# A nanobody against a DUF3841 domain protein

The surface covered by the nanobody combined helices rich in aromatic side chains, loops bearing several charged residues, and a small piece of strand. It belonged to a DUF3841 domain-containing protein from Bacillota. All structures and changes in binding described here came from a computational model of the interface, and none was measured.

Target sequence: MGSNRSGSEQSGNEKNRNEKVTLWTRQPVSSLEQIKKDGVYRTKKQYIEEYFEDIAPYFLNLYSWFTEQASKIVPKPDGVEFPVWCSISEEYMLRPIEGTVVYVLEVKENEIVYFDSFKWDLVLNHLYIPKDEEDLKQYQEELEQKGFKDSFSFIEGKYAAAYPWERKRVMDSWVRIFEIDEWHPMKVQANIWEIREEQIREVIPYQP

Starting nanobody: EVQLVESGGGLVQAGGSLRLSCVASGIIIEYRPIAWYRQPPGNERDWVATIFRGLISYADSVKGRFTVSRDNAKNTLYLQMNSLEPEDTATYYCWDRFRDIWGQGTLVTVSS

The two are predicted to dock like this:
Amino acid sequence: MGSNRSGSEQSGNEKNRNEKVTLWTRQPVSSLEQIKKDGVYRTKKQYIEEYFEDIAPYFLNLYSWFTEQASKIVPKPDGVEFPVWCSISEEYMLRPIEGTVVYVLEVKENEIVYFDSFKWDLVLNHLYIPKDEEDLKQYQEELEQKGFKDSFSFIEGKYAAAYPWERKRVMDSWVRIFEIDEWHPMKVQANIWEIREEQIREVIPYQP
Amino acid sequence: EVQLVESGGGLVQAGGSLRLSCVASGIIIEYRPIAWYRQPPGNERDWVATIFRGLISYADSVKGRFTVSRDNAKNTLYLQMNSLEPEDTATYYCWDRFRDIWGQGTLVTVSS
């Protein structure tokens, strides 16, 4: 997932929220047929299952959590189950690979949920997201005192049932993915709920 | 920059063993869902195994013969292949599913 943000505003005024911004997203080439047929492309559970195969349940659970939380910020259309993630920067977009295309989209900013992809990597690893460096240091000290390497054990594995307060604390921290500390295009990514045909400005094919 | 480099391939007799390595740079391999794939000559890539943190899974064709392990200090993933069969002949790749990054591959040839 990559990013590029035009302009300098992280949340700007009402004028900026209604403006269109450019996003980049790599999708299966089969999405072209769906858009041609239906006028819209949405992520389906089976695409996630095919991509992750045997470990798909782990990621489906977290993607569903993301969908639920992001829908509180920008309501999702009926029938949408999973996110479409985009780069805000051409420089940091995922490049086309065999079997994929990259859509260049023009999207109204009020349809976008921005998130910090580095913080999202912490969620993917069941890790605590600290408020700041002092909180991180304090949390690491608490883990050491309890004899744990990281917070993964509170979510998965043999200790998950034994530490319900620690589990809750970790999971409560995950909404911080939506708190953008630095609007760097490598860190910030965009969530949209679907790709509509009228949003597509360009389709970049794979070129071997 | 992110890079995955496979090594340890070579020629081995049927029934033998071989250990492949996948060395990562630019990422922390423990925090990535890394898969081993193989491409037999003239065929499509086939999934072999996946490791992510403590989650490990294997294709049915290699269960009980292949073992994935990870050395976090060396940022290296291993594929221990035992009881090798001629059908295991392929180029073996490691793949970071999260960032969609592939290594260049290492060739394994199993002779009868």
């Amino acid at each position: 997932m990559g990013s590029n943000r035009s302009g300098s505003e992280q949340s700007g005024n009402e004028k900026n929220r209604n403006e269109k911004v450019t996003l980049w997203t790599r999708q299966p080439v089969s999405s072209l047929e769906q858009i041609k047929k239906d006028g819209v492309y949405r992520t389906k559970k089976q695409y996630i299952e095919e991509y992750f195969e045997d470990i798909a349940p782990y990621f489906l659970n977290l993607y569903s959590w993301f969908t639920e939380q992001a829908s509180k910020i920008v309501p999702k259309p009926d029938g949408v189950e999973f996110p479409v993630w985009c780069s805000i920067s051409e420089e940091y977009m995922l490049r086309p690979i065999e079997g994929t295309v990259v859509y260049v989209l023009e999207v109204k900013e009020n349809e976008i949920v921005y998130f910090d992809s580095f913080k999202w990597d912490l969620v993917l690893n069941h890790l605590y997201i600290p408020k700041d460096e002092e909180d991180l240091k304090q949390y690491q000290e608490e883990l050491e005192q309890k004899g744990f390497k990281d917070s993964f054990s509170f979510i998965e594995g043999k200790y998950a049932a034994a530490y319900p307060w620690e589990r809750k604390r970790v999971m409560d921290s995950w909404v911080r993915i939506f708190e953008i500390d630095e609007w760097h295009p490598m860190k910030v990514q965009a969530n949209i709920w679907e790709i509509r045909e009228e949003q597509i400005r360009e389709v970049i094919p794979y070129q071997p | 920059e992110v890079q995955l480099v496979e090594s340890g391939g070579g020629l081995v007799q049927a029934g033998g063993s071989l250990r492949l390595s996948c060395v990562a740079s630019g990422i922390i391999i423990e925090y990535r869902p890394i898969a081993w794939y193989r491409q037999p000559p003239g065929n499509e890539r086939d999934w072999v195994a996946t490791i992510f943190r403590g989650l490990i899974s294997y294709a049915d064709s290699v269960k009980g013969r292949f073992t994935v392990s990870r050395d976090n200090a060396k940022n290296t993933l291993y594929l221990q292949m035992n009881s090798l069969e001629p059908e295991d002949t392929a180029t073996y790749y490691c793949w970071d599913r999260f960032r969609d990054i592939w290594g260049q591959g290492t060739l394994v040839t199993v002779s009868s």

Residues are numbered sequentially along each chain, without an antibody numbering scheme. Each round mutated the reference, meaning the best design up to that point, and was compared with it.

## CDR2 and CDR3 against the target's helices

Round 1 made R53N in CDR2, and the design ranked worse. The binder's Arg53 had hydrogen-bonded to target Asn125, including its backbone, formed a salt bridge with Asp150 and rested against Phe152. The variant could not be placed reliably, but a short, neutral asparagine was presumably unable to serve all these partners.

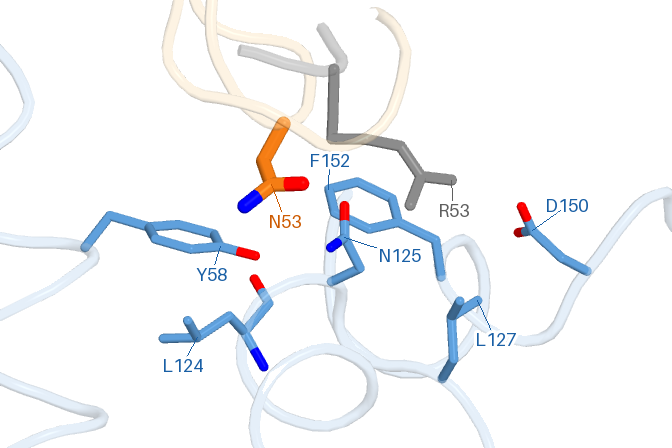
R53N laid onto the earlier pose near target Asn125, Asp150 and Phe152, with the old side chain in gray, the new one in orange and target residues in blue. Each close-up shows one of several predicted models, with close polar atoms joined by dashes; the text follows the consensus of the predictions, so the two can differ.

In round 2, F52G was predicted to bind more weakly. The binder's Phe52 had lain against target Tyr58, Phe59 and Asn125. No trustworthy pose emerged for the glycine variant, which probably left this largely aromatic patch uncovered.

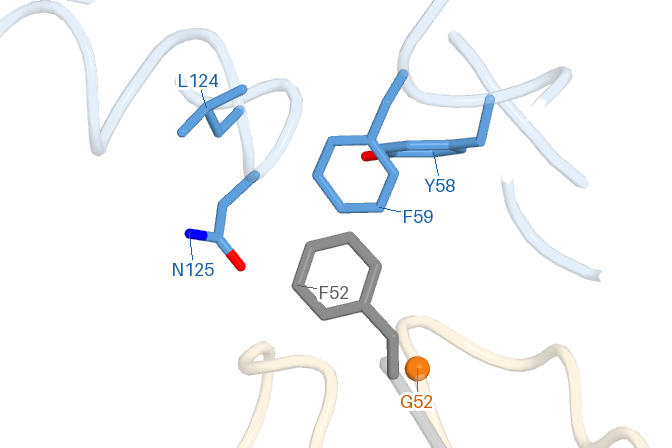
F52G overlaid on the earlier pose, with target Tyr58, Phe59 and Asn125.

Round 3 tried F98H in CDR3, which ranked about the same. Phenylalanine had touched target Asp121 and Leu124, while histidine kept only Leu124. Elsewhere, the binder's Arg53 and Arg97 lost backbone hydrogen bonds and its Glu44, Phe52 and Trp95 gained contacts, so the changes may have cancelled. The reference kept Phe98.

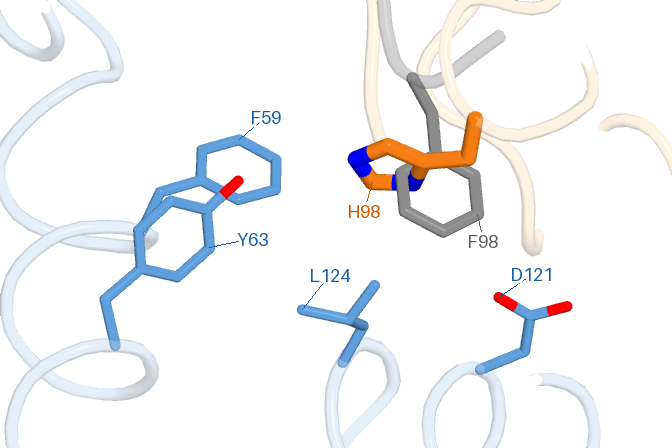
F98H beside target Asp121 and Leu124.

## CDR1 beside target Asn125

Round 4 combined Y31S in CDR1 with W95P in CDR3, and the calculation disfavored the pair. The binder's Tyr31 had leaned on target Asn125 and made a backbone hydrogen bond to it, while its Trp95 lay against target Tyr51. The variant's pose was uncertain. Both mutations removed aromatic surface and proline could have distorted the backbone, but their effects could not be separated.

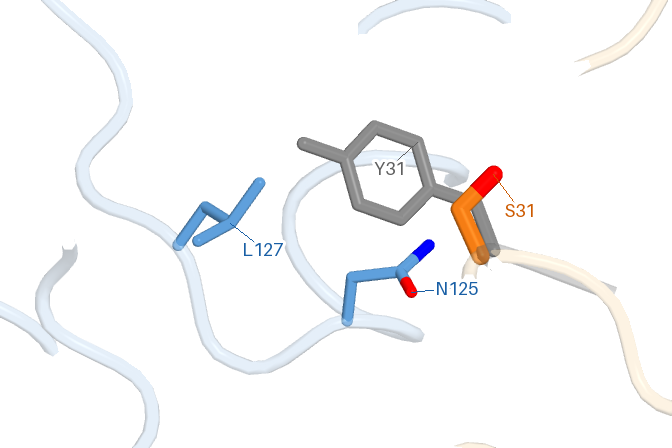
Y31S near target Asn125 and Leu127.

With Y31V in round 5, predicted binding was essentially unchanged. Valine gave up the packing against target Asn125 but preserved the backbone hydrogen bond, suggesting that the tyrosine ring was dispensable. The binder's Glu30 also lost a close approach to the like-charged target Asp150, which may have compensated. Tyr31 stayed in the reference.

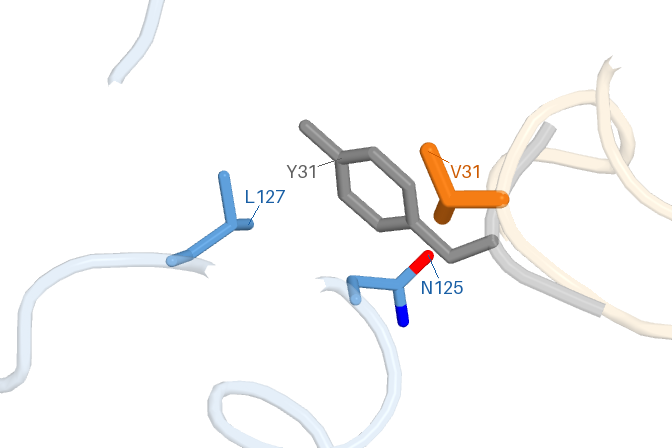
Y31V with target Asn125 and Leu127.

## The target's Tyr51 to Ile55 stretch

Round 6 introduced S57Y in CDR2 and left the ranking about level. Serine had touched and hydrogen-bonded to target Asp54, whereas tyrosine met Ile55 instead, an apparently even trade of polar for hydrophobic contact. The salt bridge from the binder's Arg99 to target Asp121 also disappeared. The mutation was not kept.

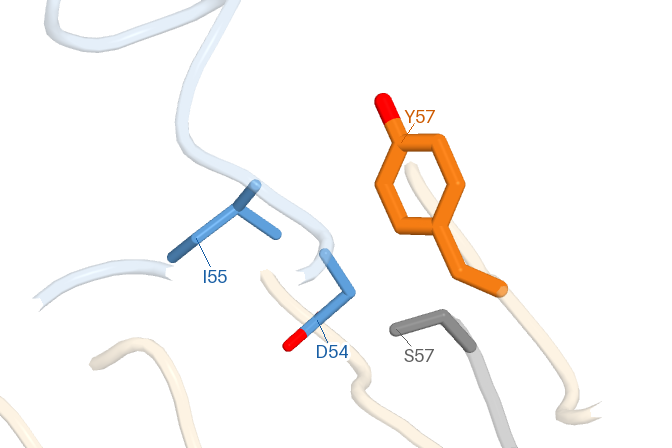
S57Y next to target Asp54 and Ile55.

Round 7 made R97L in CDR3, and the modelled interaction became far stronger. Like arginine, leucine made a backbone hydrogen bond to target Tyr51 and nestled against target Tyr51 and Phe52. It gave up the salt bridge to Glu53 and a hydrogen bond to the backbone of target Phe52.

The gain therefore came without any new contact. A likely reason was that leucine could cover these rings without the cost of stripping water from a charged group. This design became the reference.

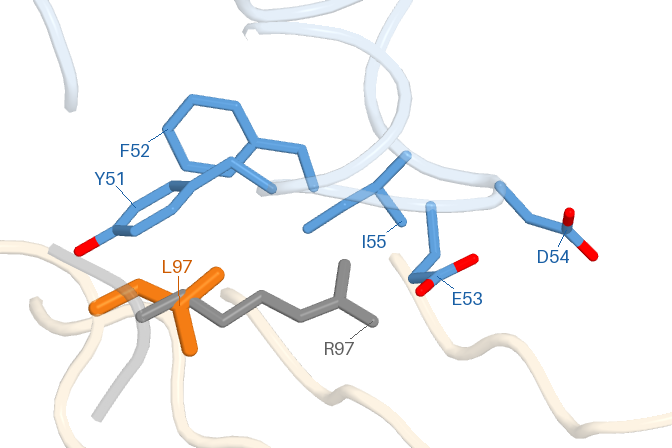
R97L against target Tyr51, Phe52 and Glu53.

I56T, in round 8, made no appreciable difference to the ranking. Neither side chain at this CDR2 position had a lasting contact with the target, although the binder's Thr50 lost touch with target Ile55. Ile56 was retained.

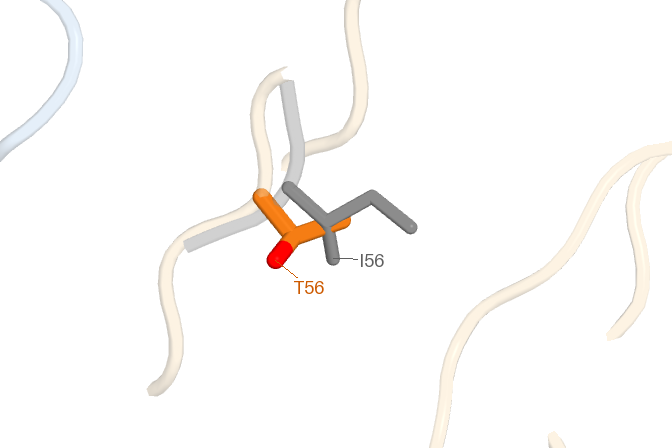
I56T, with no target residue close enough to be drawn.

Round 9 paired S57G with R99L, and the design was predicted to bind more tightly. Where Ser57 had rested against target Asp54, glycine only grazed Asp54 and Ile55, and the binder's neighboring Tyr58 gained a backbone hydrogen bond to Asp54. Leu99 lost arginine's salt bridge to target Asp121 and found no stable partner.

Glycine may have let the CDR2 backbone settle closer, but neither mutation was tested alone. Both entered the reference.

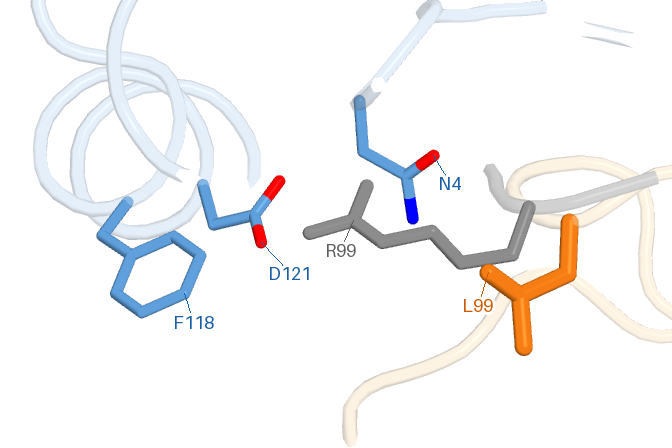
R99L near target Phe118 and Asp121.

In round 10, E30D with G57N ranked far worse. The binder's Glu30 had formed a salt bridge with target Lys149, and its Gly57 had skimmed Asp54 and Ile55. The model found no dependable arrangement for the variant. The shorter acid may have fallen short of the lysine, or asparagine may have disturbed the CDR2 backbone, and the round could not distinguish these possibilities.

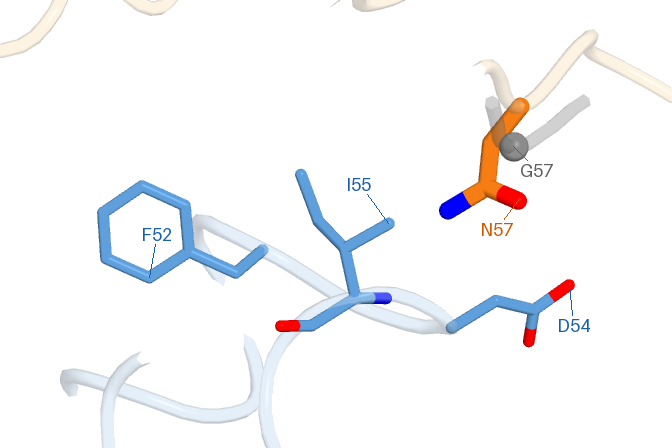
G57N beside target Asp54 and Ile55.

Round 11 tested L97F, which was predicted to bind far more weakly. Phenylalanine kept leucine's backbone hydrogen bond and its contacts with target Tyr51 and Phe52, and the binder's Phe98 even gained a contact with target Phe52. The contacts did not explain the loss, though a bulky, rigid ring may have fitted poorly here.

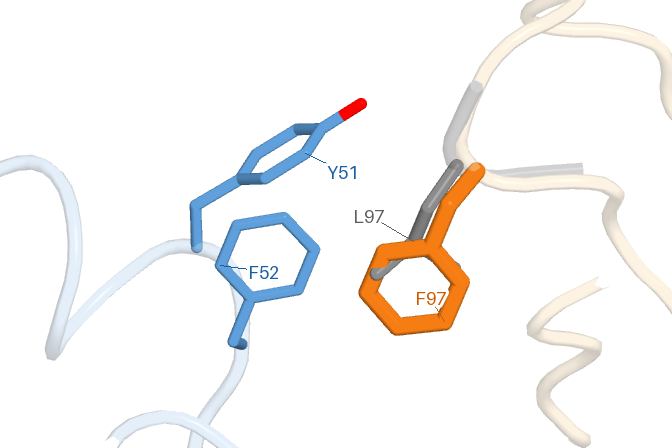
L97F against target Tyr51 and Phe52.

## The CDR3 and CDR1 flanks

Round 12 made D100G in CDR3, and the calculation favored it. Aspartate had formed a salt bridge with target Arg26, whereas glycine merely brushed Arg26, Tyr51 and Ile97. Around it, the binder's Leu99 gained a backbone hydrogen bond to Arg26, and its Trp95 gained a hydrogen bond to target Tyr51 and a contact with target Ile97.

Removing the side chain seemed to let the loop seat more closely, outweighing the lost charge pair. Gly100 was carried forward.

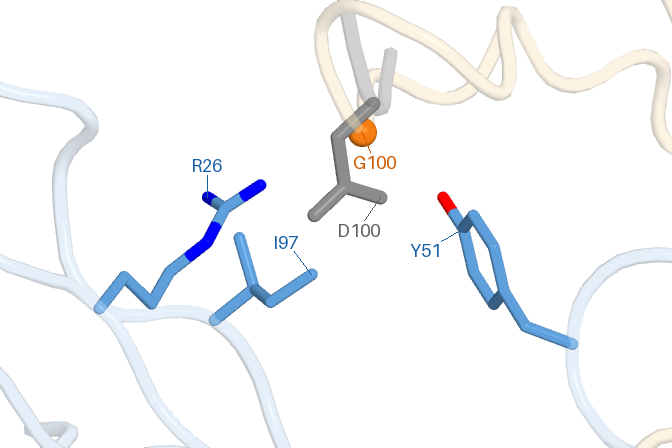
D100G near target Arg26, Tyr51 and Ile97.

With Y31R in round 13, the modelled interaction got weaker. Arginine preserved both the backbone hydrogen bond and the packing at target Asn125, and the binder's Arg45 gained a salt bridge to target Glu98. However, the binder's Arg53 lost its hydrogen bond to the Asn125 backbone. That bond had also vanished in round 3 with no net cost, so it was at most a partial explanation. A second positive charge near Arg53 may have contributed.

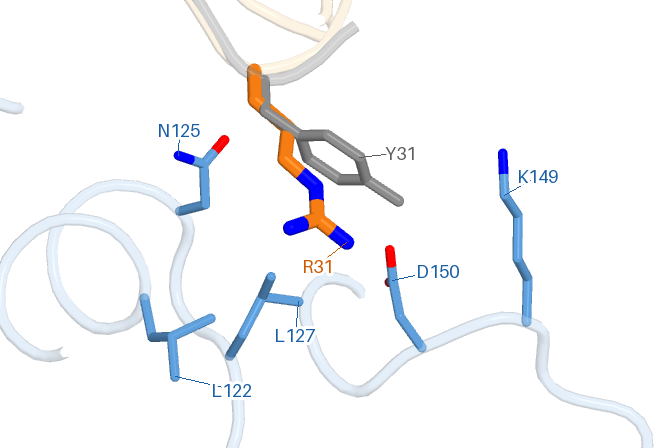
Y31R among target Asn125, Leu127, Lys149 and Asp150.

L97M, in round 14, was neither favored nor disfavored. Methionine reproduced leucine's contacts with target Tyr51 and Phe52. Taken with arginine and phenylalanine, this suggested that the site suited an uncharged, nonaromatic side chain of about this size. The reference kept leucine.

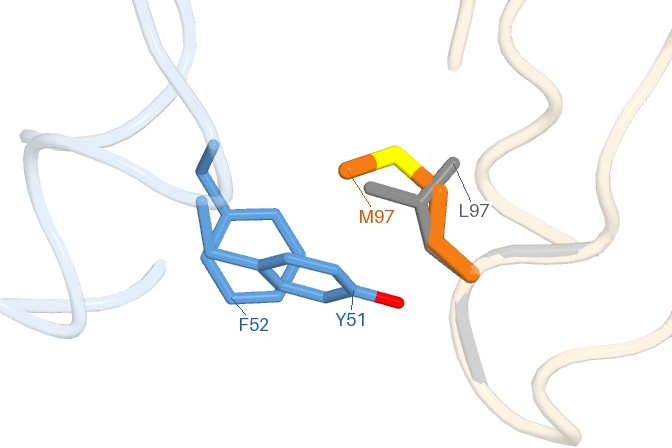
L97M with target Tyr51 and Phe52.

## CDR2 between target Tyr58 and Asp150

Round 15 tried R53I, and the design was predicted to bind far worse. Isoleucine touched target Tyr58 and Phe152 but lost arginine's hydrogen bonds to Asn125 and its salt bridge to Asp150. Hydrophobic contact apparently could not replace those polar interactions.

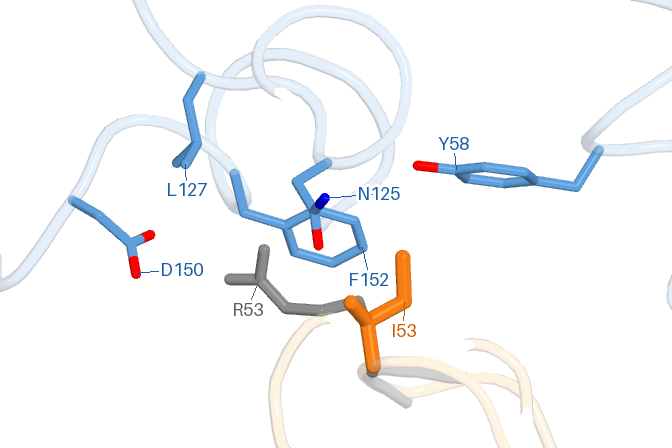
R53I near target Tyr58, Asn125, Asp150 and Phe152.

Round 16 applied R53N to the current reference, and it ranked far worse. This time the variant had an interpretable pose, in which asparagine hydrogen-bonded to target Tyr58 and Asn125 and still touched Phe152. Like isoleucine, it lacked the Asp150 salt bridge and the bond to the Asn125 backbone, pointing to a need for arginine's reach and charge.

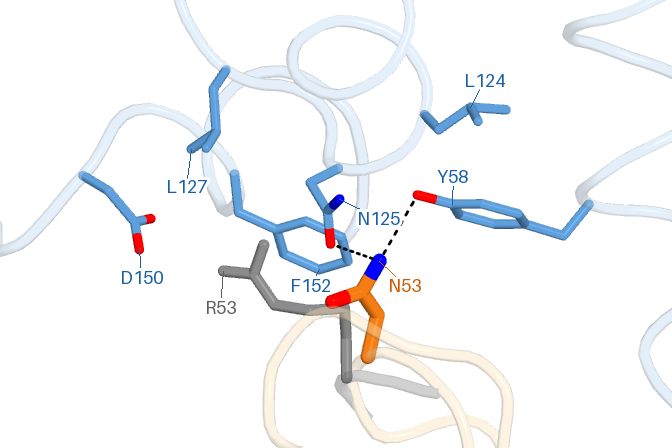
R53N with target Tyr58, Asn125, Asp150 and Phe152.

In round 17, F52G on the same reference made the modelled interaction far weaker. The binder lost the ring that had covered target Tyr58, Phe59 and Asn125, and its placement was again uncertain. The mutations accepted since round 2 evidently did not make up for that ring.

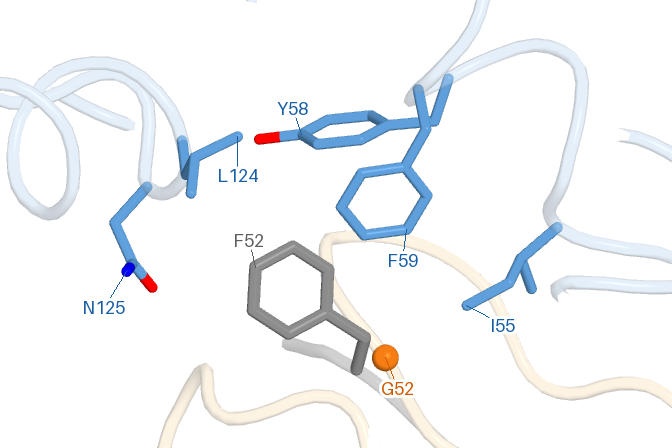
F52G superimposed on the earlier pose, beside target Tyr58, Phe59 and Asn125.

## The interface as a whole

The best design was the reference from round 12, carrying S57G, R97L, R99L and D100G. It ranked far better than the starting nanobody, and its interface was predicted with confidence.

Best design: EVQLVESGGGLVQAGGSLRLSCVASGIIIEYRPIAWYRQPPGNERDWVATIFRGLIGYADSVKGRFTVSRDNAKNTLYLQMNSLEPEDTATYYCWDLFLGIWGQGTLVTVSS

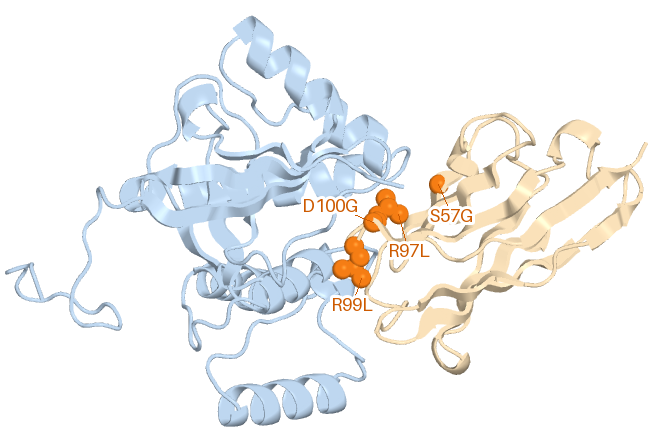
The whole final complex, with the target in pale blue, the binder in pale orange and the side chains that differ from the start as orange spheres.

The predictions favored a binder anchored by CDR2, with phenylalanine at position 52 over target Tyr58 and Phe59, and arginine at 53 reaching target Asn125 and Asp150. In CDR3, they favored leucine or methionine at 97 against target Tyr51 and Phe52, and glycine over aspartate at 100, near target Arg26. Gly57 and Leu99 were supported only as a pair. The binder's Glu30 and Trp95 kept their contacts but were never mutated alone, while valine at 31, threonine at 56 and histidine at 98 were tolerated.

The calculation argued against removing the ring at binder position 52, using a shorter neutral residue at 53, placing arginine or phenylalanine at 97, and placing arginine at 31. Salt bridges had to be judged individually: every design that replaced Arg53 ranked worse, whereas the CDR3 charges facing target Glu53, Asp121 and Arg26 were all given up in designs predicted to bind better.